# Fitting a minibinder to the helices of FliJ

The target is the flagellar protein FliJ from Oleispira: MSKQRVKRLGFVLKMAADKEQQDLKVWGQYQQKLEQEVGTLTQLEQYMTEYRSSLTSQHAAPIQGGQIQNTIAFIEQIKEASGHQQQQIDLVQQQAEGAKRVYLAARAKAEALRKLIEKLNLQAYALEEKQDQKMMDEFAARSARNRQL

The starting design is a 93-residue minibinder: MRRRYSASERAELRFYLLQLRFMKRMVKRMMRSKGGGSSAQRRLVVRALRAVRRILGDEFGFEVDPDPDSASLEALLRALEDLEDRIRRLLRR

Computed backbone of the complex, before any changes:
């Protein structure tokens, strides 16, 4: 009856709570990855700044065409790496948003089950109180009859 | 060594030494990162190292090792250090 239903729902709640906690962990992992990918972009921007600074502080013999081409290519490679890193950031950001939605859905499901179980437990408790009061009333009535003799 | 390098050639070698230093710094930061850095960072180092090796082979007669395209971060660092050391030995003359 009501107690057996609550026991079965307790098992379902445990499964939902476990999924909720796992989904929270997955979302946290994507947030952590996003922070790492943003840090990588910052590092690439710092490399560009440091490299350009080192070029302007040099006093060098006449520059050959190969050095000019290599400098331009290296700068372009850093810019290309930064562009690819931004694409990776956008991807991980989308993954984090997806994981957030999955977690929020699992959280809502687990919360709904907790509320249902709480409601059923309160109903079962109220029924027990009603039955206990009925039994006490019957005992008192029986005791009163026995006192007439 | 067979020959001494001109002041211009020595300046050029110092230029590539600077660039190798930046690449080495990148690899060391990648090694400290969770996941070993990004694919973009790795491709940057590999492509830049390949370009420097080609120039050094063409202009200074270096024997150039096979492309480290599939190399680990440790292998890339060793390749950068080896090339850096070779340039430094040439510059001591």
């Amino acid at each position: 009856m009501s107690k057996q239903r609550v026991k079965r729902l307790g098992f379902v709640l445990k499964m939902a709570a476990d999924k909720e906690q796992q989904d929270l962990k997955v979302w946290g992992q994507y947030q952590q990855k996003l922070e790492q990918e943003v840090g990588t972009l910052t590092q690439l921007e710092q490399y560009m700044t440091e490299y350009r600074s080192s070029l302007t502080s040099q006093h060098a013999a006449p520059i050959q065409g190969g050095q000019i081409q290599n400098t331009i290519a290296f700068i372009e490679q850093i810019k290309e790496a930064s562009g690819h890193q931004q694409q990776q950031i956008d991807l991980v950001q989308q993954q984090a948003e997806g994981a957030k939605r999955v977690y929020l859905a699992a959280r809502a499901k687990a919360e709904a089950l907790r509320k249902l179980i709480e409601k059923l437990n309160l109903q079962a408790y109220a029924l027990e109180e009603k039955q206990d009061q009925k039994m006490m009333d019957e005992f008192a009535a029986r005791s009163a009859r026995n006192r007439q003799l | 060594m067979r020959r001494r390098y001109s002041a211009s050639e020595r300046a050029e070698l110092r230029f590539y030494l600077l660039q190798l230093r930046f690449m080495k710094r990148m690899v060391k930061r990648m090694m400290r990162s969770k996941g070993g850095g990004s694919s973009a960072q790795r491709r940057l180092v590999v492509r830049a190292l390949r370009a420097v090796r080609r120039i050094l082979g063409d202009e200074f007669g270096f024997e150039v090792d096979p492309d480290p395209d599939s190399a680990s971060l440790e292998a890339l660092l060793r390749a950068l250090e080896d090339l850096e050391d070779r340039i430094r030995r040439l510059l001591r003359r």

The site is a mostly helical face of FliJ, where the aromatic Tyr47, Tyr51 and Phe74 lie among polar residues such as Ser54, Gln67 and Asn70. The binder meets it with its first two helices.

Every structure and outcome here is a computer prediction, with no lab measurement behind it. Each trial modifies the reference, meaning the best design so far, and is judged against it. Substitutions always refer to the binder.

## The middle of helix 1 and the face of helix 2

Trial 1 is F22V+R25N, and predicted binding worsens. The binder's Phe22 lies against FliJ's Glu50, Tyr51 and Ser54, whereas the smaller valine touches Tyr51 and Phe74. Asparagine at 25, short and neutral, gives up arginine's salt bridge to FliJ's Glu50. Either change could be responsible.

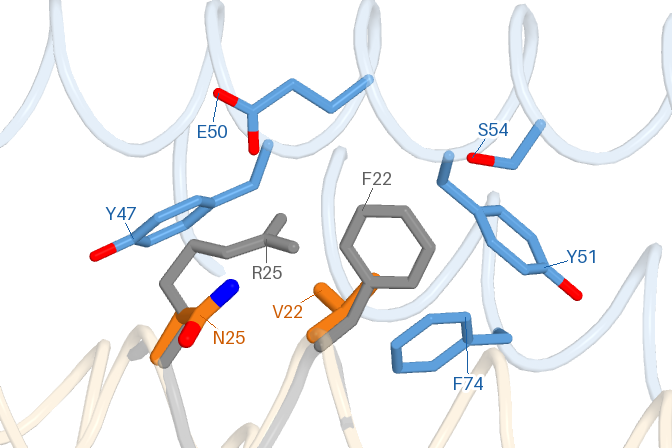
F22V+R25N near FliJ's Glu50, Tyr51 and Phe74, with old side chains gray, new ones orange and target residues blue. The close-ups each come from a single predicted structure, whose polar contacts are dashed; a bond that most other predictions lack is treated as absent in the text.

In trial 2, K34R+L44K appears severely detrimental to modelled binding, leaving no reliable pose. The binder's loop residue Lys34 only grazes the target, but its Leu44 nestles against FliJ's Gln77, Ile78 and Ala81. A charge in that largely nonpolar spot is the likelier problem.

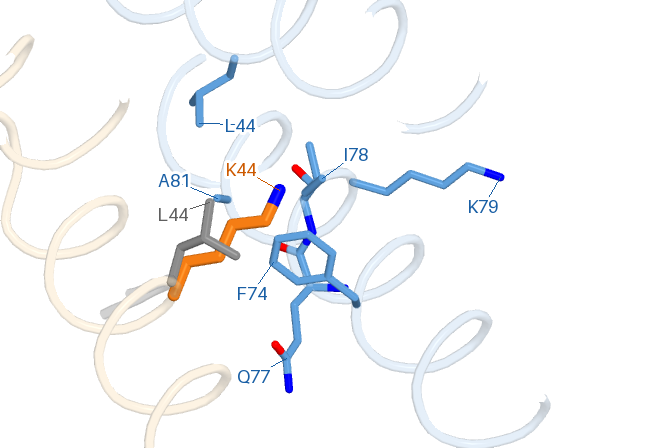
L44K, laid onto the reference pose, near FliJ's Gln77, Ile78 and Ala81.

What L18F+L90V does in trial 3, basically, is boost predicted binding. The binder's Leu18 touches FliJ's Ser54, while phenylalanine also reaches Tyr51 and Leu55, nonpolar surfaces that suit a broad ring. Position 90, on helix 3, has no lasting target contact either way, so the ring probably matters more. The binder's Arg25 also trades its salt bridge for a hydrogen bond to FliJ's Ser54. Both substitutions enter the reference.

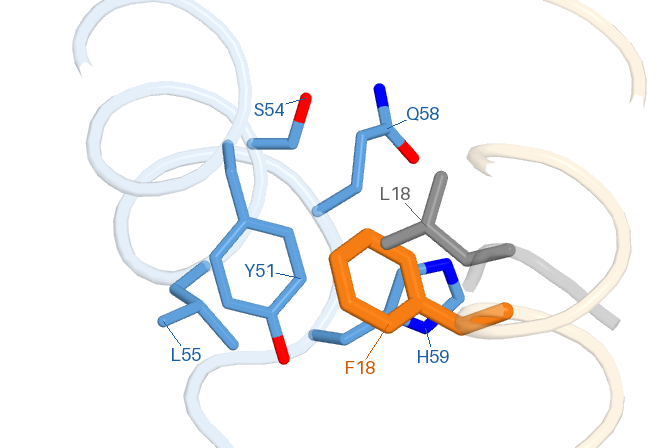
L18F beside FliJ's Tyr51, Ser54 and Leu55.

Trial 4, F22I+R47P, greatly weakens the predicted association. The binder's Phe22 now spans FliJ's Tyr47, Glu50, Tyr51 and Phe74, and isoleucine keeps all but Glu50. On helix 2, proline removes Arg47's salt bridge to the target's Glu80 and may also distort the backbone.

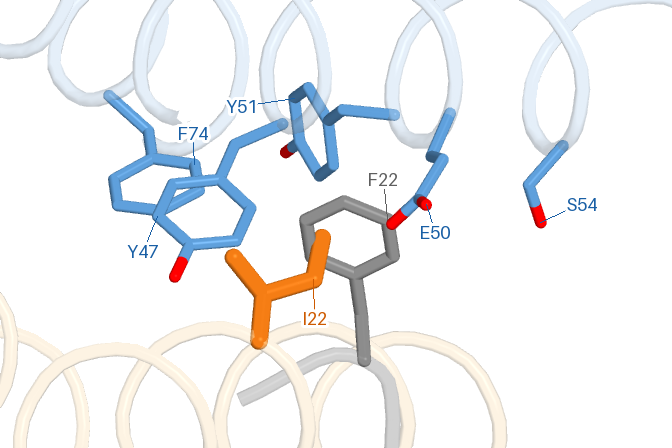
F22I among FliJ's Tyr47, Glu50, Tyr51 and Phe74.

## Along the length of helix 1

Trial 5 is F15H+M26E+R47H: a far worse binder in the prediction, with no trustworthy pose. In the reference, Phe15 rests on FliJ's Gln67, Met26 on its Tyr47 and Phe74, and Arg47 pairs with its Glu80. Glutamate seems ill suited to lying between aromatic rings, though any of the substitutions could contribute.

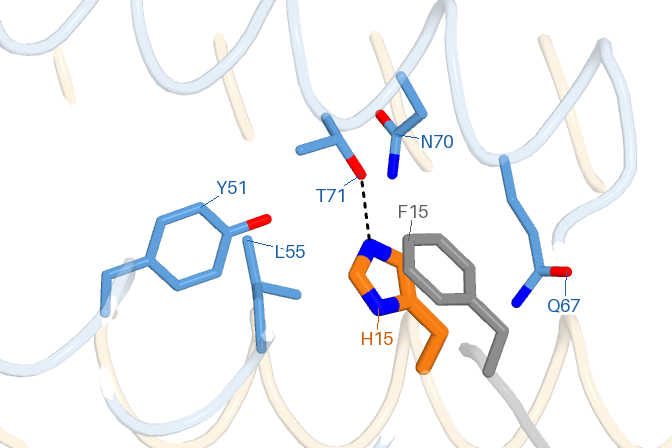
F15H near FliJ's Leu55, Gln67 and Asn70.

With A11L+F22Y in trial 6, predicted binding declines. Tyrosine keeps Phe22's partners and adds hydrogen bonds to the backbone of FliJ's Tyr47 and Tyr51. Leucine reaches the target's Ile63, where alanine only brushed Gln67. The binder's Arg25 loses its hydrogen bond, but the contacts offer no clear explanation.

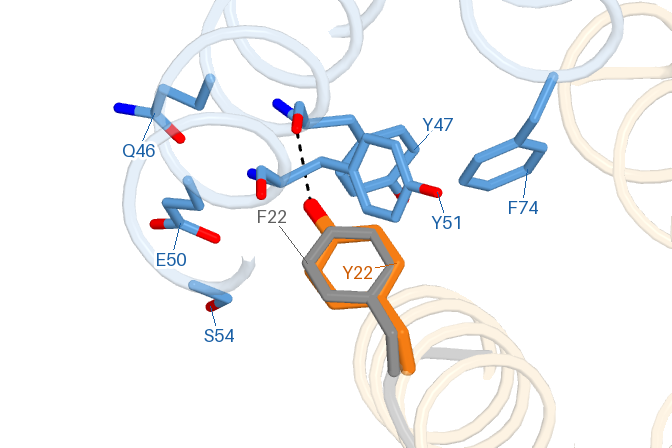
F22Y beside FliJ's Tyr47, Glu50, Tyr51 and Phe74.

In trial 7, F18I+F22T appears detrimental to computed binding. Isoleucine retains Phe18's contacts and adds FliJ's Gln58, while threonine lets go of the target's Tyr47 and Glu50. A small polar side chain at 22 plausibly leaves this aromatic patch underfilled.

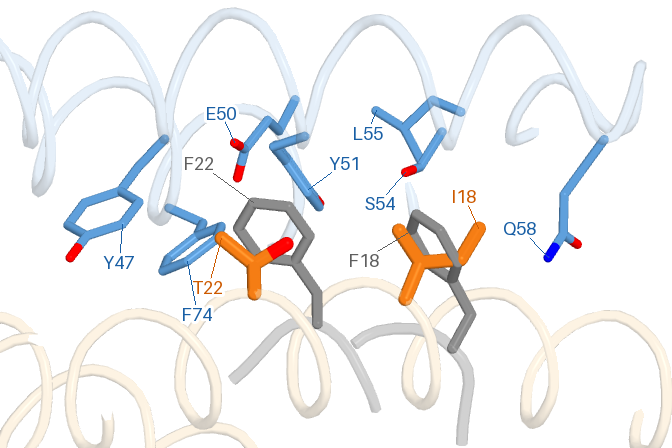
F18I+F22T facing FliJ's Tyr47, Tyr51, Leu55 and Phe74.

What F15M+F22V+M26R does in trial 8 is sharply reduce predicted binding, and no dependable pose emerges. Besides replacing the ring beside FliJ's Gln67, it shrinks one side chain and charges another where both meet the target's Tyr47 and Phe74. That patch may not tolerate the combination.

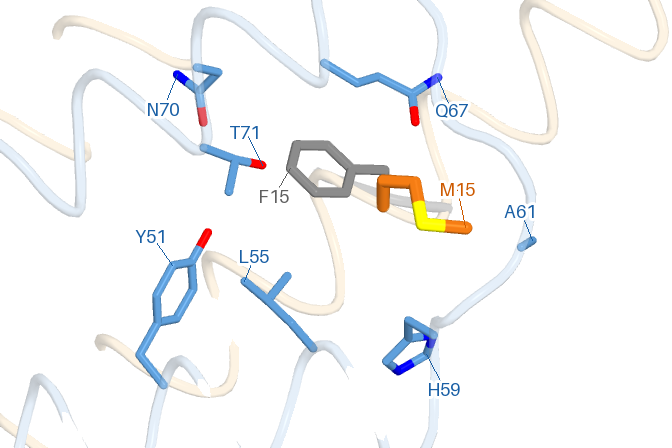
F15M, laid onto the reference pose, near FliJ's Leu55, Gln67 and Asn70.

## Position 19 and the loop

Trial 9, Q19W+S38E+R47Q, weakens the modelled association, and the binder sits differently. Its Gln19 hydrogen bonds to FliJ's Tyr51 and Asn70, whereas tryptophan lands on the target's Leu44, Phe74, Gln77, Ile78 and Ala81. Position 38 loses contact with FliJ's Thr40, and position 47 loses its salt bridge. The bulky ring may find nonpolar company only at the expense of the original fit.

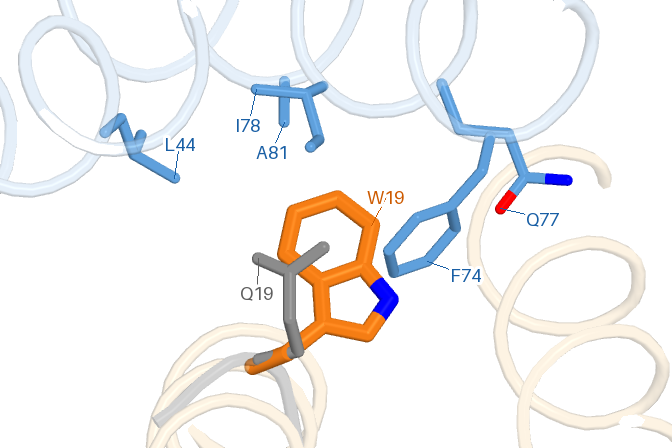
Q19W by FliJ's Phe74, Ile78 and Ala81, with the old binder laid onto the new pose.

Trial 10 is S33N+A40D+V52L: essentially no change in predicted binding, so the reference stays. Asparagine forms a hydrogen bond to FliJ's Gln43, which serine only skimmed, while positions 40 and 52 remain marginal contacts. Hydrogen bonds lost by the binder's Arg25 and Gln41 may offset the gain.

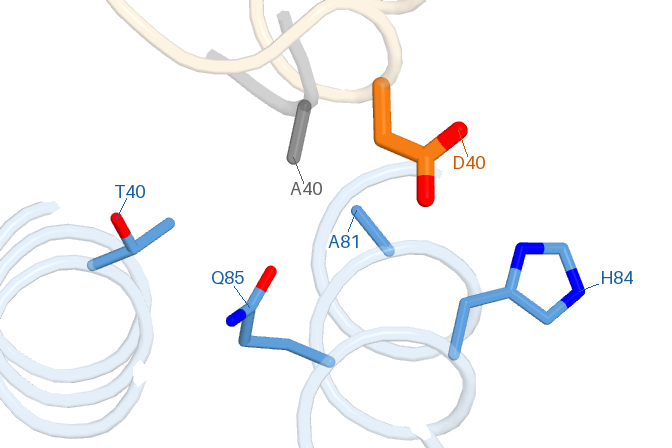
A40D near FliJ's Ala81, His84 and Gln85.

## Around FliJ's Gln67 and Phe74

With F15Y+F22I in trial 11, predicted binding worsens greatly, and the binder has no reliable placement. The pair adds a hydroxyl near FliJ's Gln67 and removes the ring facing its Tyr51 and Phe74. Isoleucine at 22 also features in trial 4, making it a suspect, though it is never tested alone.

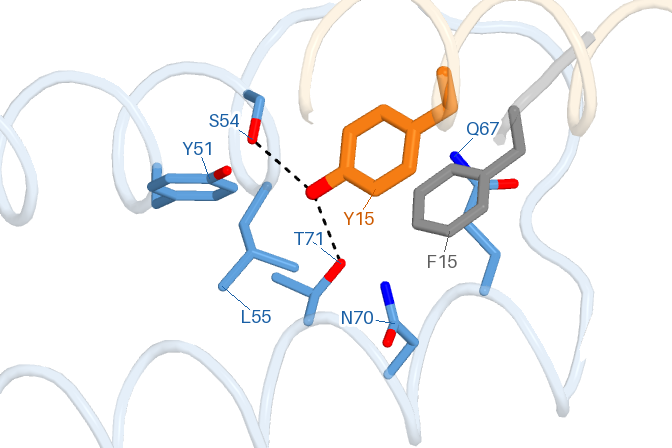
F15Y near FliJ's Tyr51, Gln67 and Asn70.

In trial 12, F15Y+M26S appears strongly detrimental to predicted binding. Tyrosine goes beyond phenylalanine's packing to hydrogen bond with FliJ's Gln67, Asn70 and Thr71. Serine keeps Met26's contact with the target's Tyr47 but loses Phe74. New hydrogen bonds may not repay lost nonpolar packing, or the tyrosine itself may be costly.

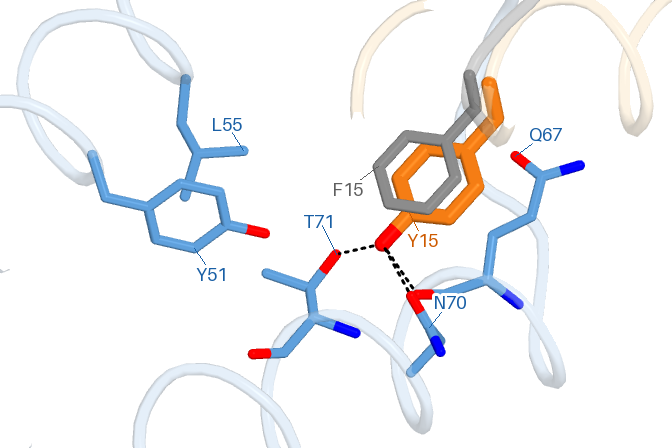
F15Y beside FliJ's Gln67, Asn70 and Thr71.

What F15M+S38H+I55V does in trial 13, basically, is leave predicted binding as it was, and nothing is carried forward. Methionine touches FliJ's Leu55 instead of Gln67, while positions 38 and 55 lose hold of the target's Thr40 and Asn70. Position 15 apparently needs no ring, which points toward positions 22 and 26 in trial 8.

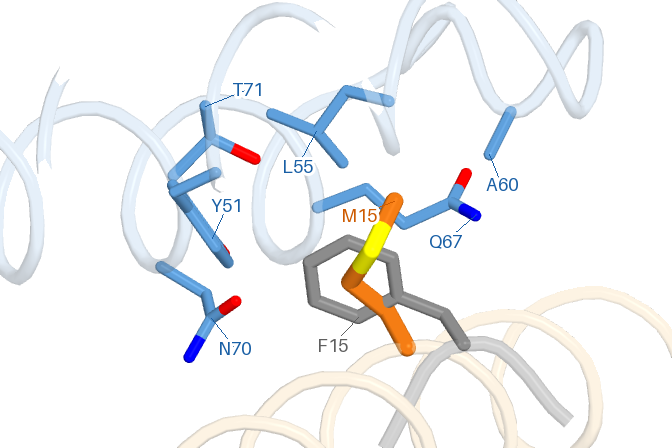
F15M near FliJ's Leu55 and Gln67.

Trial 14, Q19V+A51Q, greatly weakens the predicted association and changes the pose. Valine cannot make Gln19's hydrogen bonds and settles against FliJ's Phe74 and Ile78. Glutamine at 51 bonds to the target's Asn70, which alanine hardly reached, and touches Phe74. Both nonpolar replacements at 19 accompany a shifted pose, suggesting that glutamine helps position the binder.

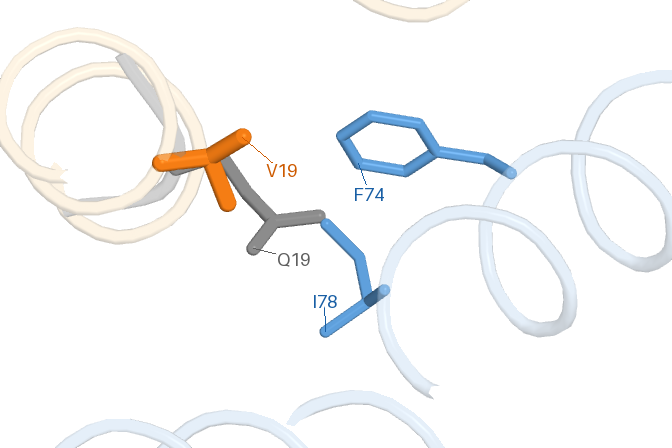
Q19V by FliJ's Phe74 and Ile78, with the old binder laid onto the new pose.

## The start of helix 2

Trial 15 is F15S+A40Q+Q41E: a better binder in the prediction. Serine still touches FliJ's Gln67, a polar neighbor for a polar side chain. Glutamine at 40 extends onto the target's Ala81 and Gln85, where alanine made only glancing contacts. Glutamate keeps Gln41's hydrogen bond to FliJ's Tyr47 and adds packing against Tyr47 and Gln43. Fuller coverage here may explain the gain, but no substitution can be credited alone. All three are kept.

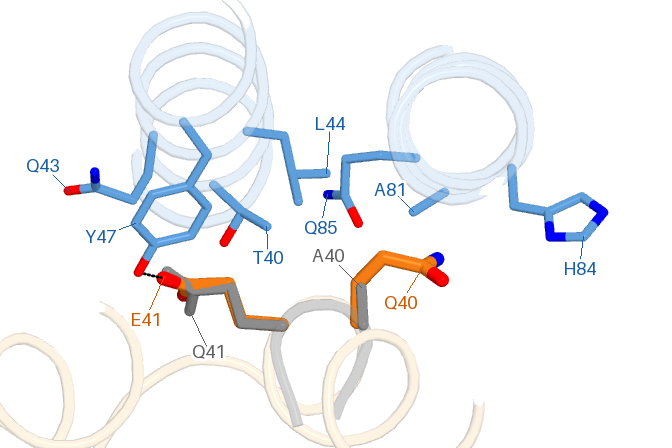
Q41E and A40Q near FliJ's Gln43, Tyr47, Ala81 and Gln85.

## The whole interface

The best design carries F15S+L18F+A40Q+Q41E+L90V. It is predicted to bind far better than the start, with a confidently modelled interface.

Its sequence is: MRRRYSASERAELRSYLFQLRFMKRMVKRMMRSKGGGSSQERRLVVRALRAVRRILGDEFGFEVDPDPDSASLEALLRALEDLEDRIRRVLRR

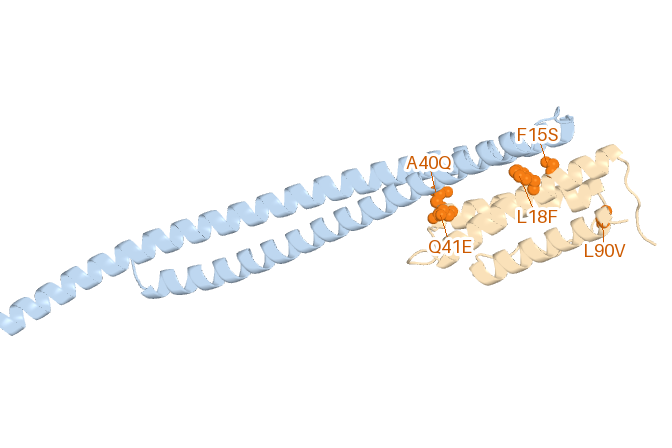
The final complex, with FliJ pale blue, the binder pale orange and side chains that differ from the start as orange spheres.

Because substitutions come in groups, the lessons for individual positions are inferences. The predictions favor a nonpolar core on helix 1: Phe18 over FliJ's Tyr51 and Leu55, Phe22 among its Tyr47, Tyr51 and Phe74, and Met26 against its Tyr47. On helix 2, they favor Leu44 against the target's Ile78 and Ala81.

Around that core, they favor polar side chains: glutamine at 19, and Gln40 and Glu41 reaching FliJ's Gln85 and Tyr47. Position 15 accepts serine or methionine. Arg47 seems worth keeping, although its salt bridge is absent from the final model.

The predictions argue against replacing Phe22, even with tyrosine, and against charged or small polar residues at 26, lysine at 44, nonpolar residues at 19 and proline within helix 2. Extra hydrogen bonds alone are no guarantee of better predicted binding.